# Tuning a nanobody against a cupin domain protein

The nanobody covers a patch of strands and loops on a cupin domain protein from Eubacteriales. Here the target offers hydrophobic side chains and exposed backbone, interspersed with lysines and acidic residues.

Target sequence: MNLNNNDIIKVANIDNIDEGKEIIAMNKKFKTICFVFDVGKGLPNHTHNGYASVLVYDGSVSLEFVNGEKYELNKGDFMPFDARIEHNVIARSKSKVLVTISESLAE

Starting nanobody: QVQLVESGGGSVQAGGSLRLSCAASGRTFSVFLYAWFRQAPGKERENVAVIFVSSGSTYYAESVKGRFTISRDNAKNTVYLQMNSLKPEDTAVYYCAANSDDGDGFSIEALVDYWGQGTQVTVSS

Structure prediction before any mutation:
Amino acid sequence: MNLNNNDIIKVANIDNIDEGKEIIAMNKKFKTICFVFDVGKGLPNHTHNGYASVLVYDGSVSLEFVNGEKYELNKGDFMPFDARIEHNVIARSKSKVLVTISESLAE
Amino acid sequence: QVQLVESGGGSVQAGGSLRLSCAASGRTFSVFLYAWFRQAPGKERENVAVIFVSSGSTYYAESVKGRFTISRDNAKNTVYLQMNSLKPEDTAVYYCAANSDDGDGFSIEALVDYWGQGTQVTVSS
């Protein structure tokens, strides 16, 4: 396979992302997605076979795991987590968040 | 569903310019990126340019950087590829592409679910 330029390596300005989502970094090892969520919206329960982090650039979200742990995150909060544990991310106010996920772990 | 229709291909001598257009229609509200790909005879398809809908940020393959420009007219739901200083190695079928809602890959091509039919670009010496 001969893909030329599969990576996203560029300065991103999060202030310019006003709706939906945008991939702001991508390579073979991880990608970072900027999501803009209206209140009550977010990522429903899911898993990823790897590790992740959430950074709240603006607004507030909750992160809830199937084991019952729940974290309230506000602007400036950064939380790494094991994405293999089923979880969701729900905006408690209009929010802009950066989610980084690793490549899938080898089985 | 999203439909993509390319136009503007043709033949040009080296050093010339062409502008490709891609009209997008259908359920385009879920699209967050558009891209141009190309495939030369006997070669694998390659991404040449990407534009993100929200910020307007653009990305280019090294082989076309400085010569090609991707842009989008929001009002017309149309994506353009301006190709300047064309070389014979730019000869290929050019495809307009758009993402799926739930792309899970780690490459631009893995995120694409909608493809145009392609338009031929031929650059002669």

Numbering runs sequentially along each chain and follows no antibody scheme. All structures and binding effects described here are computed predictions, not experimental findings. Each variant is compared with the current lead, initially the starting nanobody.

## 1. S55→H/D104→Q

What does S55→H/D104→Q, spanning CDR2 and CDR3, do? Predicted affinity decreases sharply. In the lead, S55 rests against target N16 and hydrogen-bonds to E22, while binder D104 only grazes target K31. The variant has no reliable pose. Histidine may crowd the serine's site, but neither mutation is tested alone.

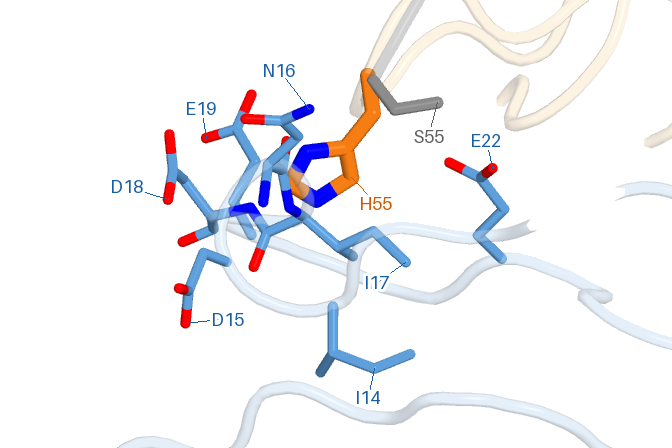
S55→H overlaid on the earlier pose, with the old side chain gray, the new one orange and target residues, including N16 and E22, blue. Each close-up shows one of several predicted models, with close polar atoms joined by dashes; the text follows the consensus of the predictions, so the two can differ.

## 2. G103→N

Does G103→N in CDR3 make a difference? Predicted affinity stays about level, and the lead is kept. Glycine's marginal contact with target K31 disappears, as does binder D101's backbone hydrogen bond to target K21, suggesting that neither is essential.

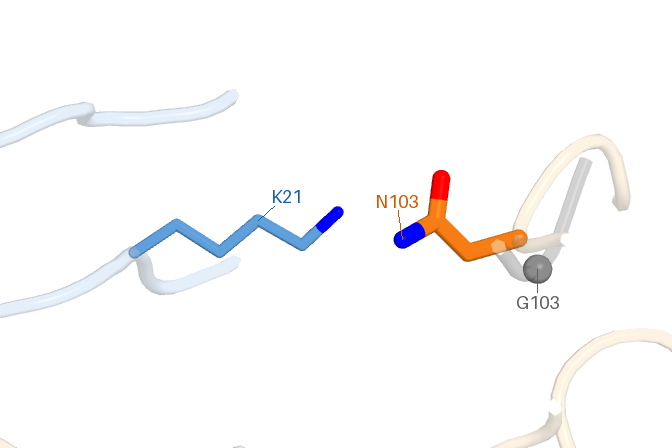
G103→N beside target K21.

## 3. F52→K/E109→I

How does F52→K/E109→I, in CDR2 and CDR3, fare? There is little change in predicted affinity, so the lead stays. F52 lies against target I8, E22 and I23, whereas lysine makes no lasting contact, and neither does either residue at position 109. The nanobody adopts a different pose, so this does not show that lysine suits the original site.

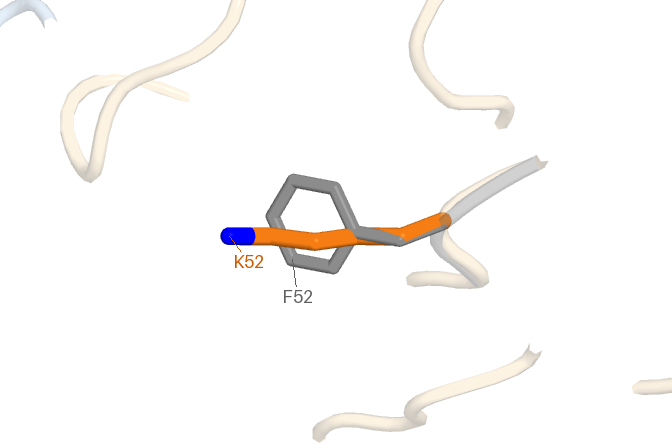
F52→K, with the earlier binder overlaid on the variant's pose.

## 4. F52→Y/G103→F

What follows from the aromatic substitutions F52→Y/G103→F? Predicted affinity decreases, and the pose becomes uncertain. Tyrosine's hydroxyl may fit poorly where F52 meets target I8 and I23, or phenylalanine may disturb CDR3 near target K31.

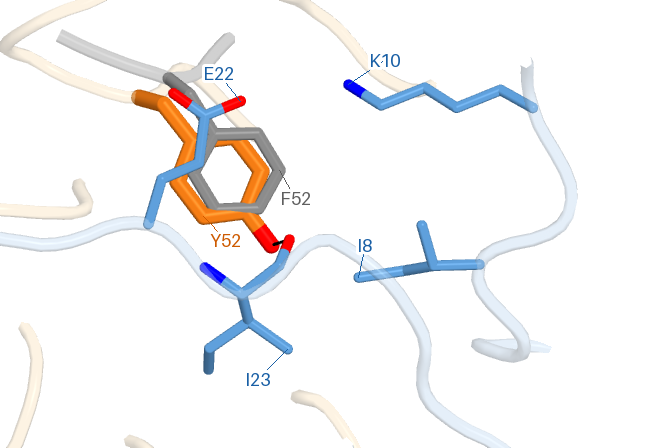
F52→Y among target I8, K10, E22 and I23.

## 5. F106→K/S107→G

How does CDR3 respond to F106→K/S107→G? A large decrease in predicted affinity follows, with no dependable pose. In the lead, F106 nestles against target F30, K31, I101, S102 and E103, and binder S107 touches target N6. Replacing a broad ring with a positive charge near K31 is plausibly costly, though glycine could also loosen the loop.

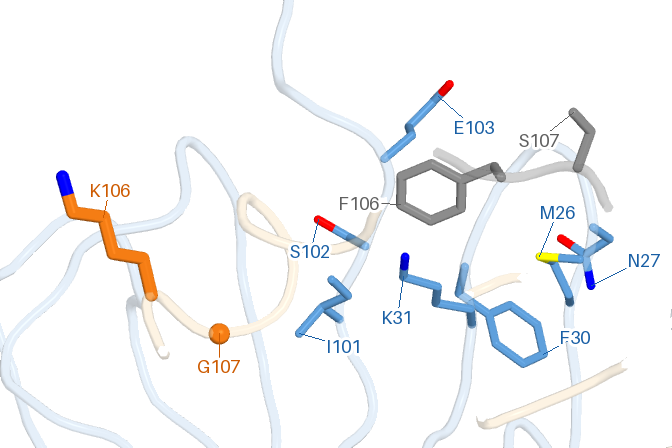
F106→K/S107→G overlaid on the earlier pose, near target F30, K31 and I101.

## 6. S54→G/G103→N

What if a CDR2 mutation accompanies the asparagine, in S54→G/G103→N? Predicted affinity decreases, and no clear pose emerges. Since G103→N alone is neutral, S54→G is the likelier cause. S54 hydrogen-bonds to the backbone of target D18 and E19, and glycine has no hydroxyl to offer.

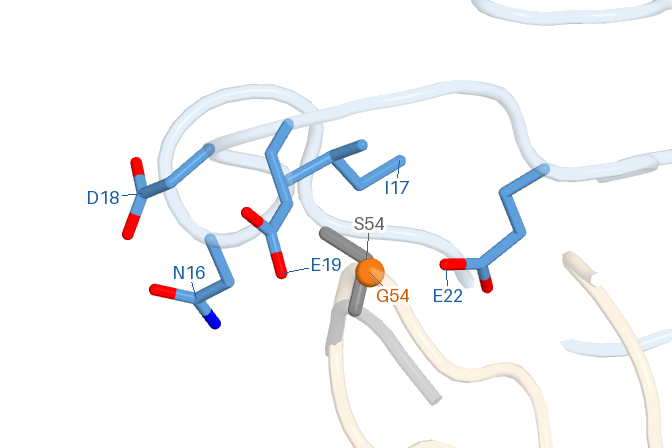
S54→G beside target N16, D18 and E19.

## 7. F32→M/S107→A

Where does F32→M/S107→A, in CDR1 and CDR3, leave the design? Its predicted affinity decreases, and its placement is uncertain. F32 lies against target K21 and I23, which flexible methionine may cover less well than a ring. Alanine could also alter binder S107's contact with target N6.

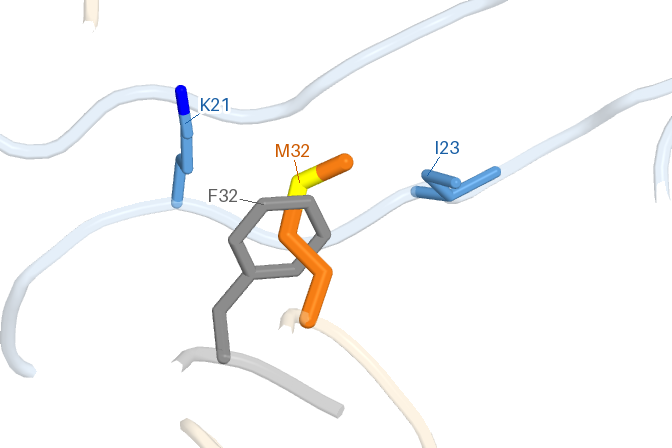
F32→M beside target K21 and I23.

## 8. F52→V

What happens with F52→V alone? Predicted affinity decreases steeply, leaving no trustworthy pose. Valine is hydrophobic too, but probably too short to span target I8, E22 and I23 as the ring does.

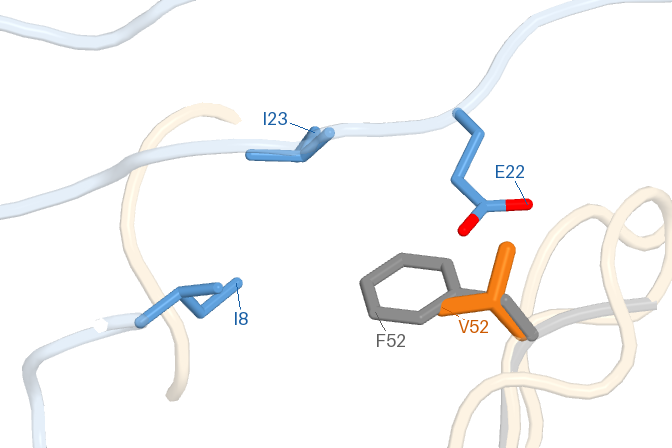
F52→V overlaid on the earlier pose, with target I8, E22 and I23.

## 9. F32→Y/T58→D

How does F32→Y/T58→D, in CDR1 and CDR2, compare? Predicted affinity increases, and this variant becomes the current lead. Tyrosine preserves the ring's contacts with target K21 and I23. Aspartate keeps threonine's backbone hydrogen bond to target K10 and adds a salt bridge to that lysine. The charge pair is a likely explanation, although neither mutation is isolated.

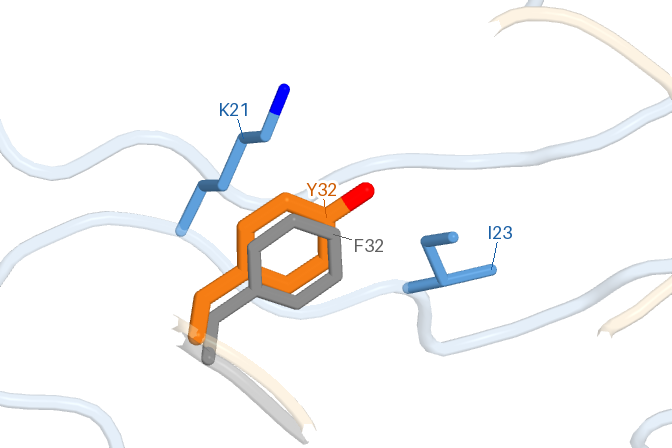
F32→Y beside target K21 and I23.

## 10. S55→V/D58→A

What comes of making CDR2 more hydrophobic with S55→V/D58→A? Predicted affinity decreases greatly, and the pose is unresolved. Valine lacks serine's hydroxyl for bonding to target E22, and alanine cannot form the salt bridge with target K10. Either loss could matter.

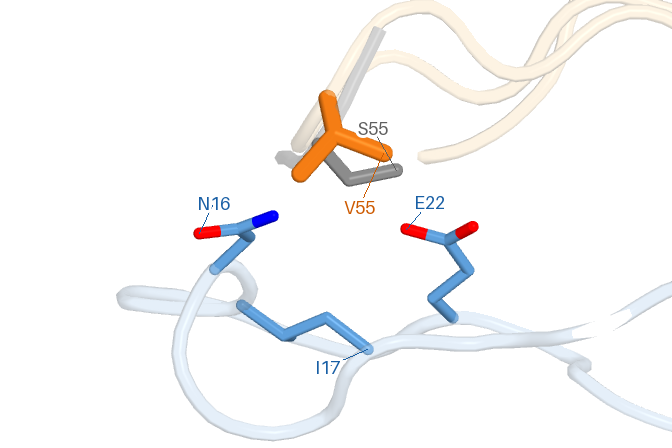
S55→V near target N16, I17 and E22.

## 11. S57→R/Y59→V

What about S57→R/Y59→V in the same loop? Predicted affinity increases, and both mutations are carried forward. In the previous lead, S57 hydrogen-bonds to target E22. Arginine forms a salt bridge there, lies against target A12 and I24, and hydrogen-bonds to the backbone of K10, V11, I23 and I24. Its reach and charged tip seem well suited to this site.

Valine only brushes target I8 and K10, which binder Y59 covered. Elsewhere, binder D102 gains a salt bridge to target K21, binder G103 gains a backbone hydrogen bond to target K31, and binder L111 leaves target I23. Arginine's own share of the gain is not isolated.

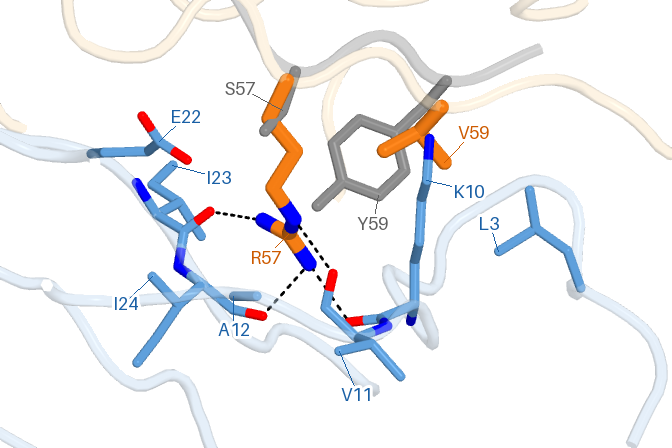
S57→R/Y59→V with target K10, V11, A12, E22, I23 and I24.

## 12. L33→P/F106→Q

What is the effect of L33→P/F106→Q, in CDR1 and CDR3? Predicted affinity decreases sharply, and the pose changes. L33 only skims target I23, while binder F106 covers the patch around target F30 and I101. Neither replacement holds a contact. Losing the ring probably hurts, though proline may also distort CDR1.

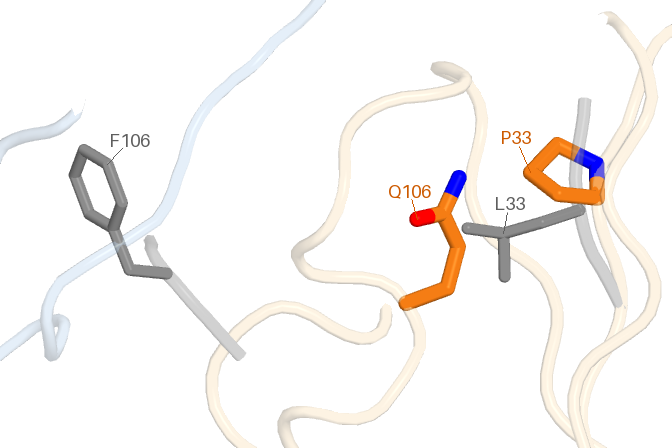
L33→P/F106→Q, with the earlier binder overlaid on the variant's pose.

## 13. F52→I

How does the single mutation F52→I fare? The decrease in predicted affinity is large, and no reliable pose is found. Like valine, branched isoleucine seems unable to replace a flat ring against target I8, E22 and I23.

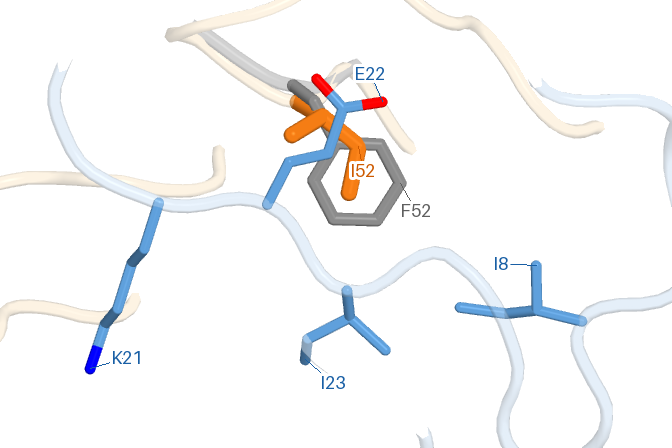
F52→I overlaid on the earlier pose, near target I8, E22 and I23.

## 14. F52→L/S107→G

And what does F52→L/S107→G do? Predicted affinity decreases heavily, with the pose in doubt. The result fits a preference for phenylalanine against target I8 and I23, but removing binder S107's side chain beside target N6 may contribute.

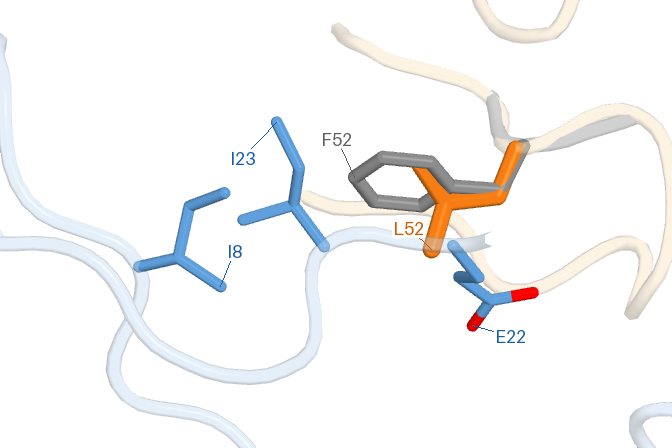
F52→L overlaid on the earlier pose, beside target I8, E22 and I23.

## 15. D102→G/G103→H

Does D102→G/G103→H in CDR3 shift the balance? Predicted affinity is essentially unchanged, and the lead stands. The D102 salt bridge to target K21 and the G103 backbone bond to target K31 both vanish. Binder D101 now pairs with K21, which may compensate.

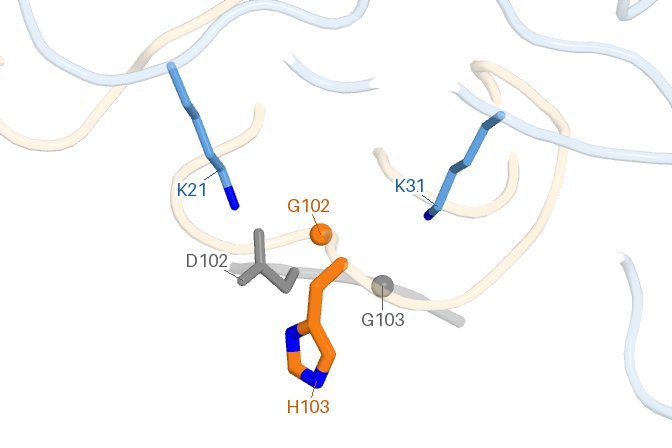
D102→G/G103→H near target K21 and K31.

## 16. G103→R

What does G103→R do by itself? Predicted affinity increases, making this the current lead. Arginine has no persistent target contact, and glycine's backbone bond to target K31 is lost. Binder D104 gains a salt bridge with K31, while binder D102 loses its bridge to target K21. The benefit may come from reshaping the loop, but the contacts do not settle it.

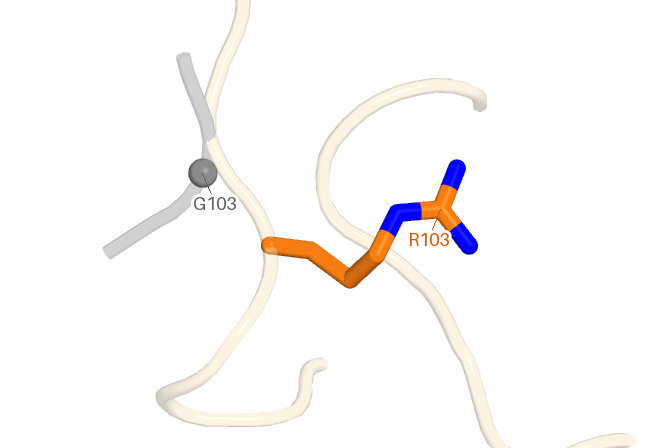
G103→R in close-up.

## 17. D102→Y/G105→S

How does the loop take D102→Y/G105→S? Predicted affinity decreases steeply. Tyrosine reaches target K21 and I33, where aspartate had no stable contact, and serine retains glycine's backbone bond to target K31. Binder R103 gains a backbone bond to K31, while binder D104 trades its salt bridge for a hydrogen bond to target H48.

However, binder Y32 loses target I23, and binder F52 loses target I8. The new contacts apparently come at the expense of more valuable ones.

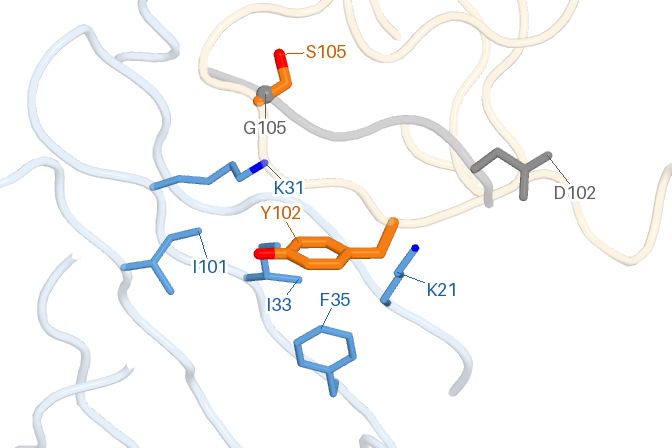
D102→Y/G105→S near target K21, K31 and I33, with the earlier binder overlaid on the variant's pose.

## 18. D102→Y/R103→N

What results from D102→Y/R103→N? Predicted affinity decreases, so the lead is retained. Neither position holds a target contact before or after, so the contacts leave this result unexplained.

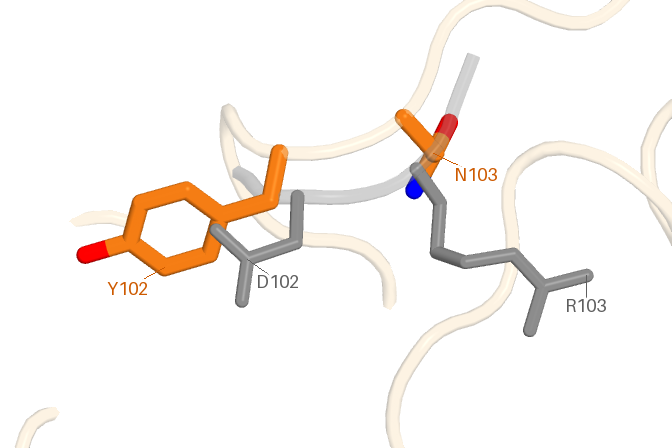
D102→Y/R103→N in close-up.

## What this target wants from a binder

The best design is variant 16, carrying F32→Y/S57→R/T58→D/Y59→V/G103→R. Its predicted affinity is far above that of the start, and its interface is modelled with confidence.

Final nanobody: QVQLVESGGGSVQAGGSLRLSCAASGRTFSVYLYAWFRQAPGKERENVAVIFVSSGRDVYAESVKGRFTISRDNAKNTVYLQMNSLKPEDTAVYYCAANSDDRDGFSIEALVDYWGQGTQVTVSS

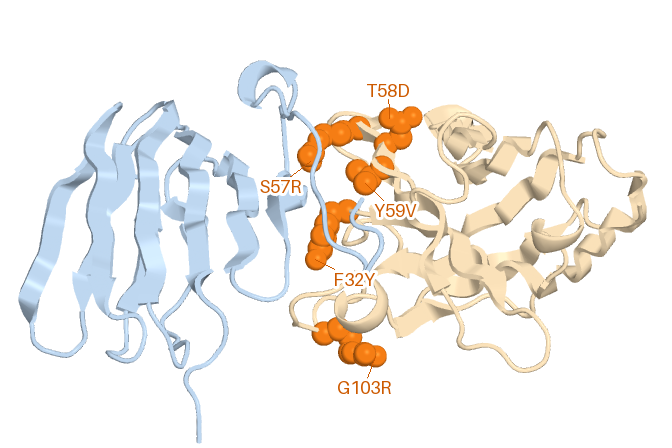
The final complex, with the target pale blue, the binder pale orange and side chains that differ from the start as orange spheres.

The predictions favor aromatic binder side chains at three sites: Y32 against target K21 and I23, F52 against target I8, E22 and I23, and F106 around target F30 and I101. Binder I108 and L111 add hydrophobic cover over target M26.

In CDR2, they favor small hydrogen-bonding serines at 54 and 55, arginine at 57 reaching target E22 and nearby backbone, and aspartate at 58 facing target K10. In CDR3, D104 and the G105 backbone engage target K31, with binder R103 apparently helping indirectly. Many of these preferences rest on paired mutations and remain tentative.

The predictions argue against aliphatic replacements for F52, polar replacements for F106, stripping CDR2 of its polar contacts, and adding CDR3 contacts that pull the aromatic residues from their partners.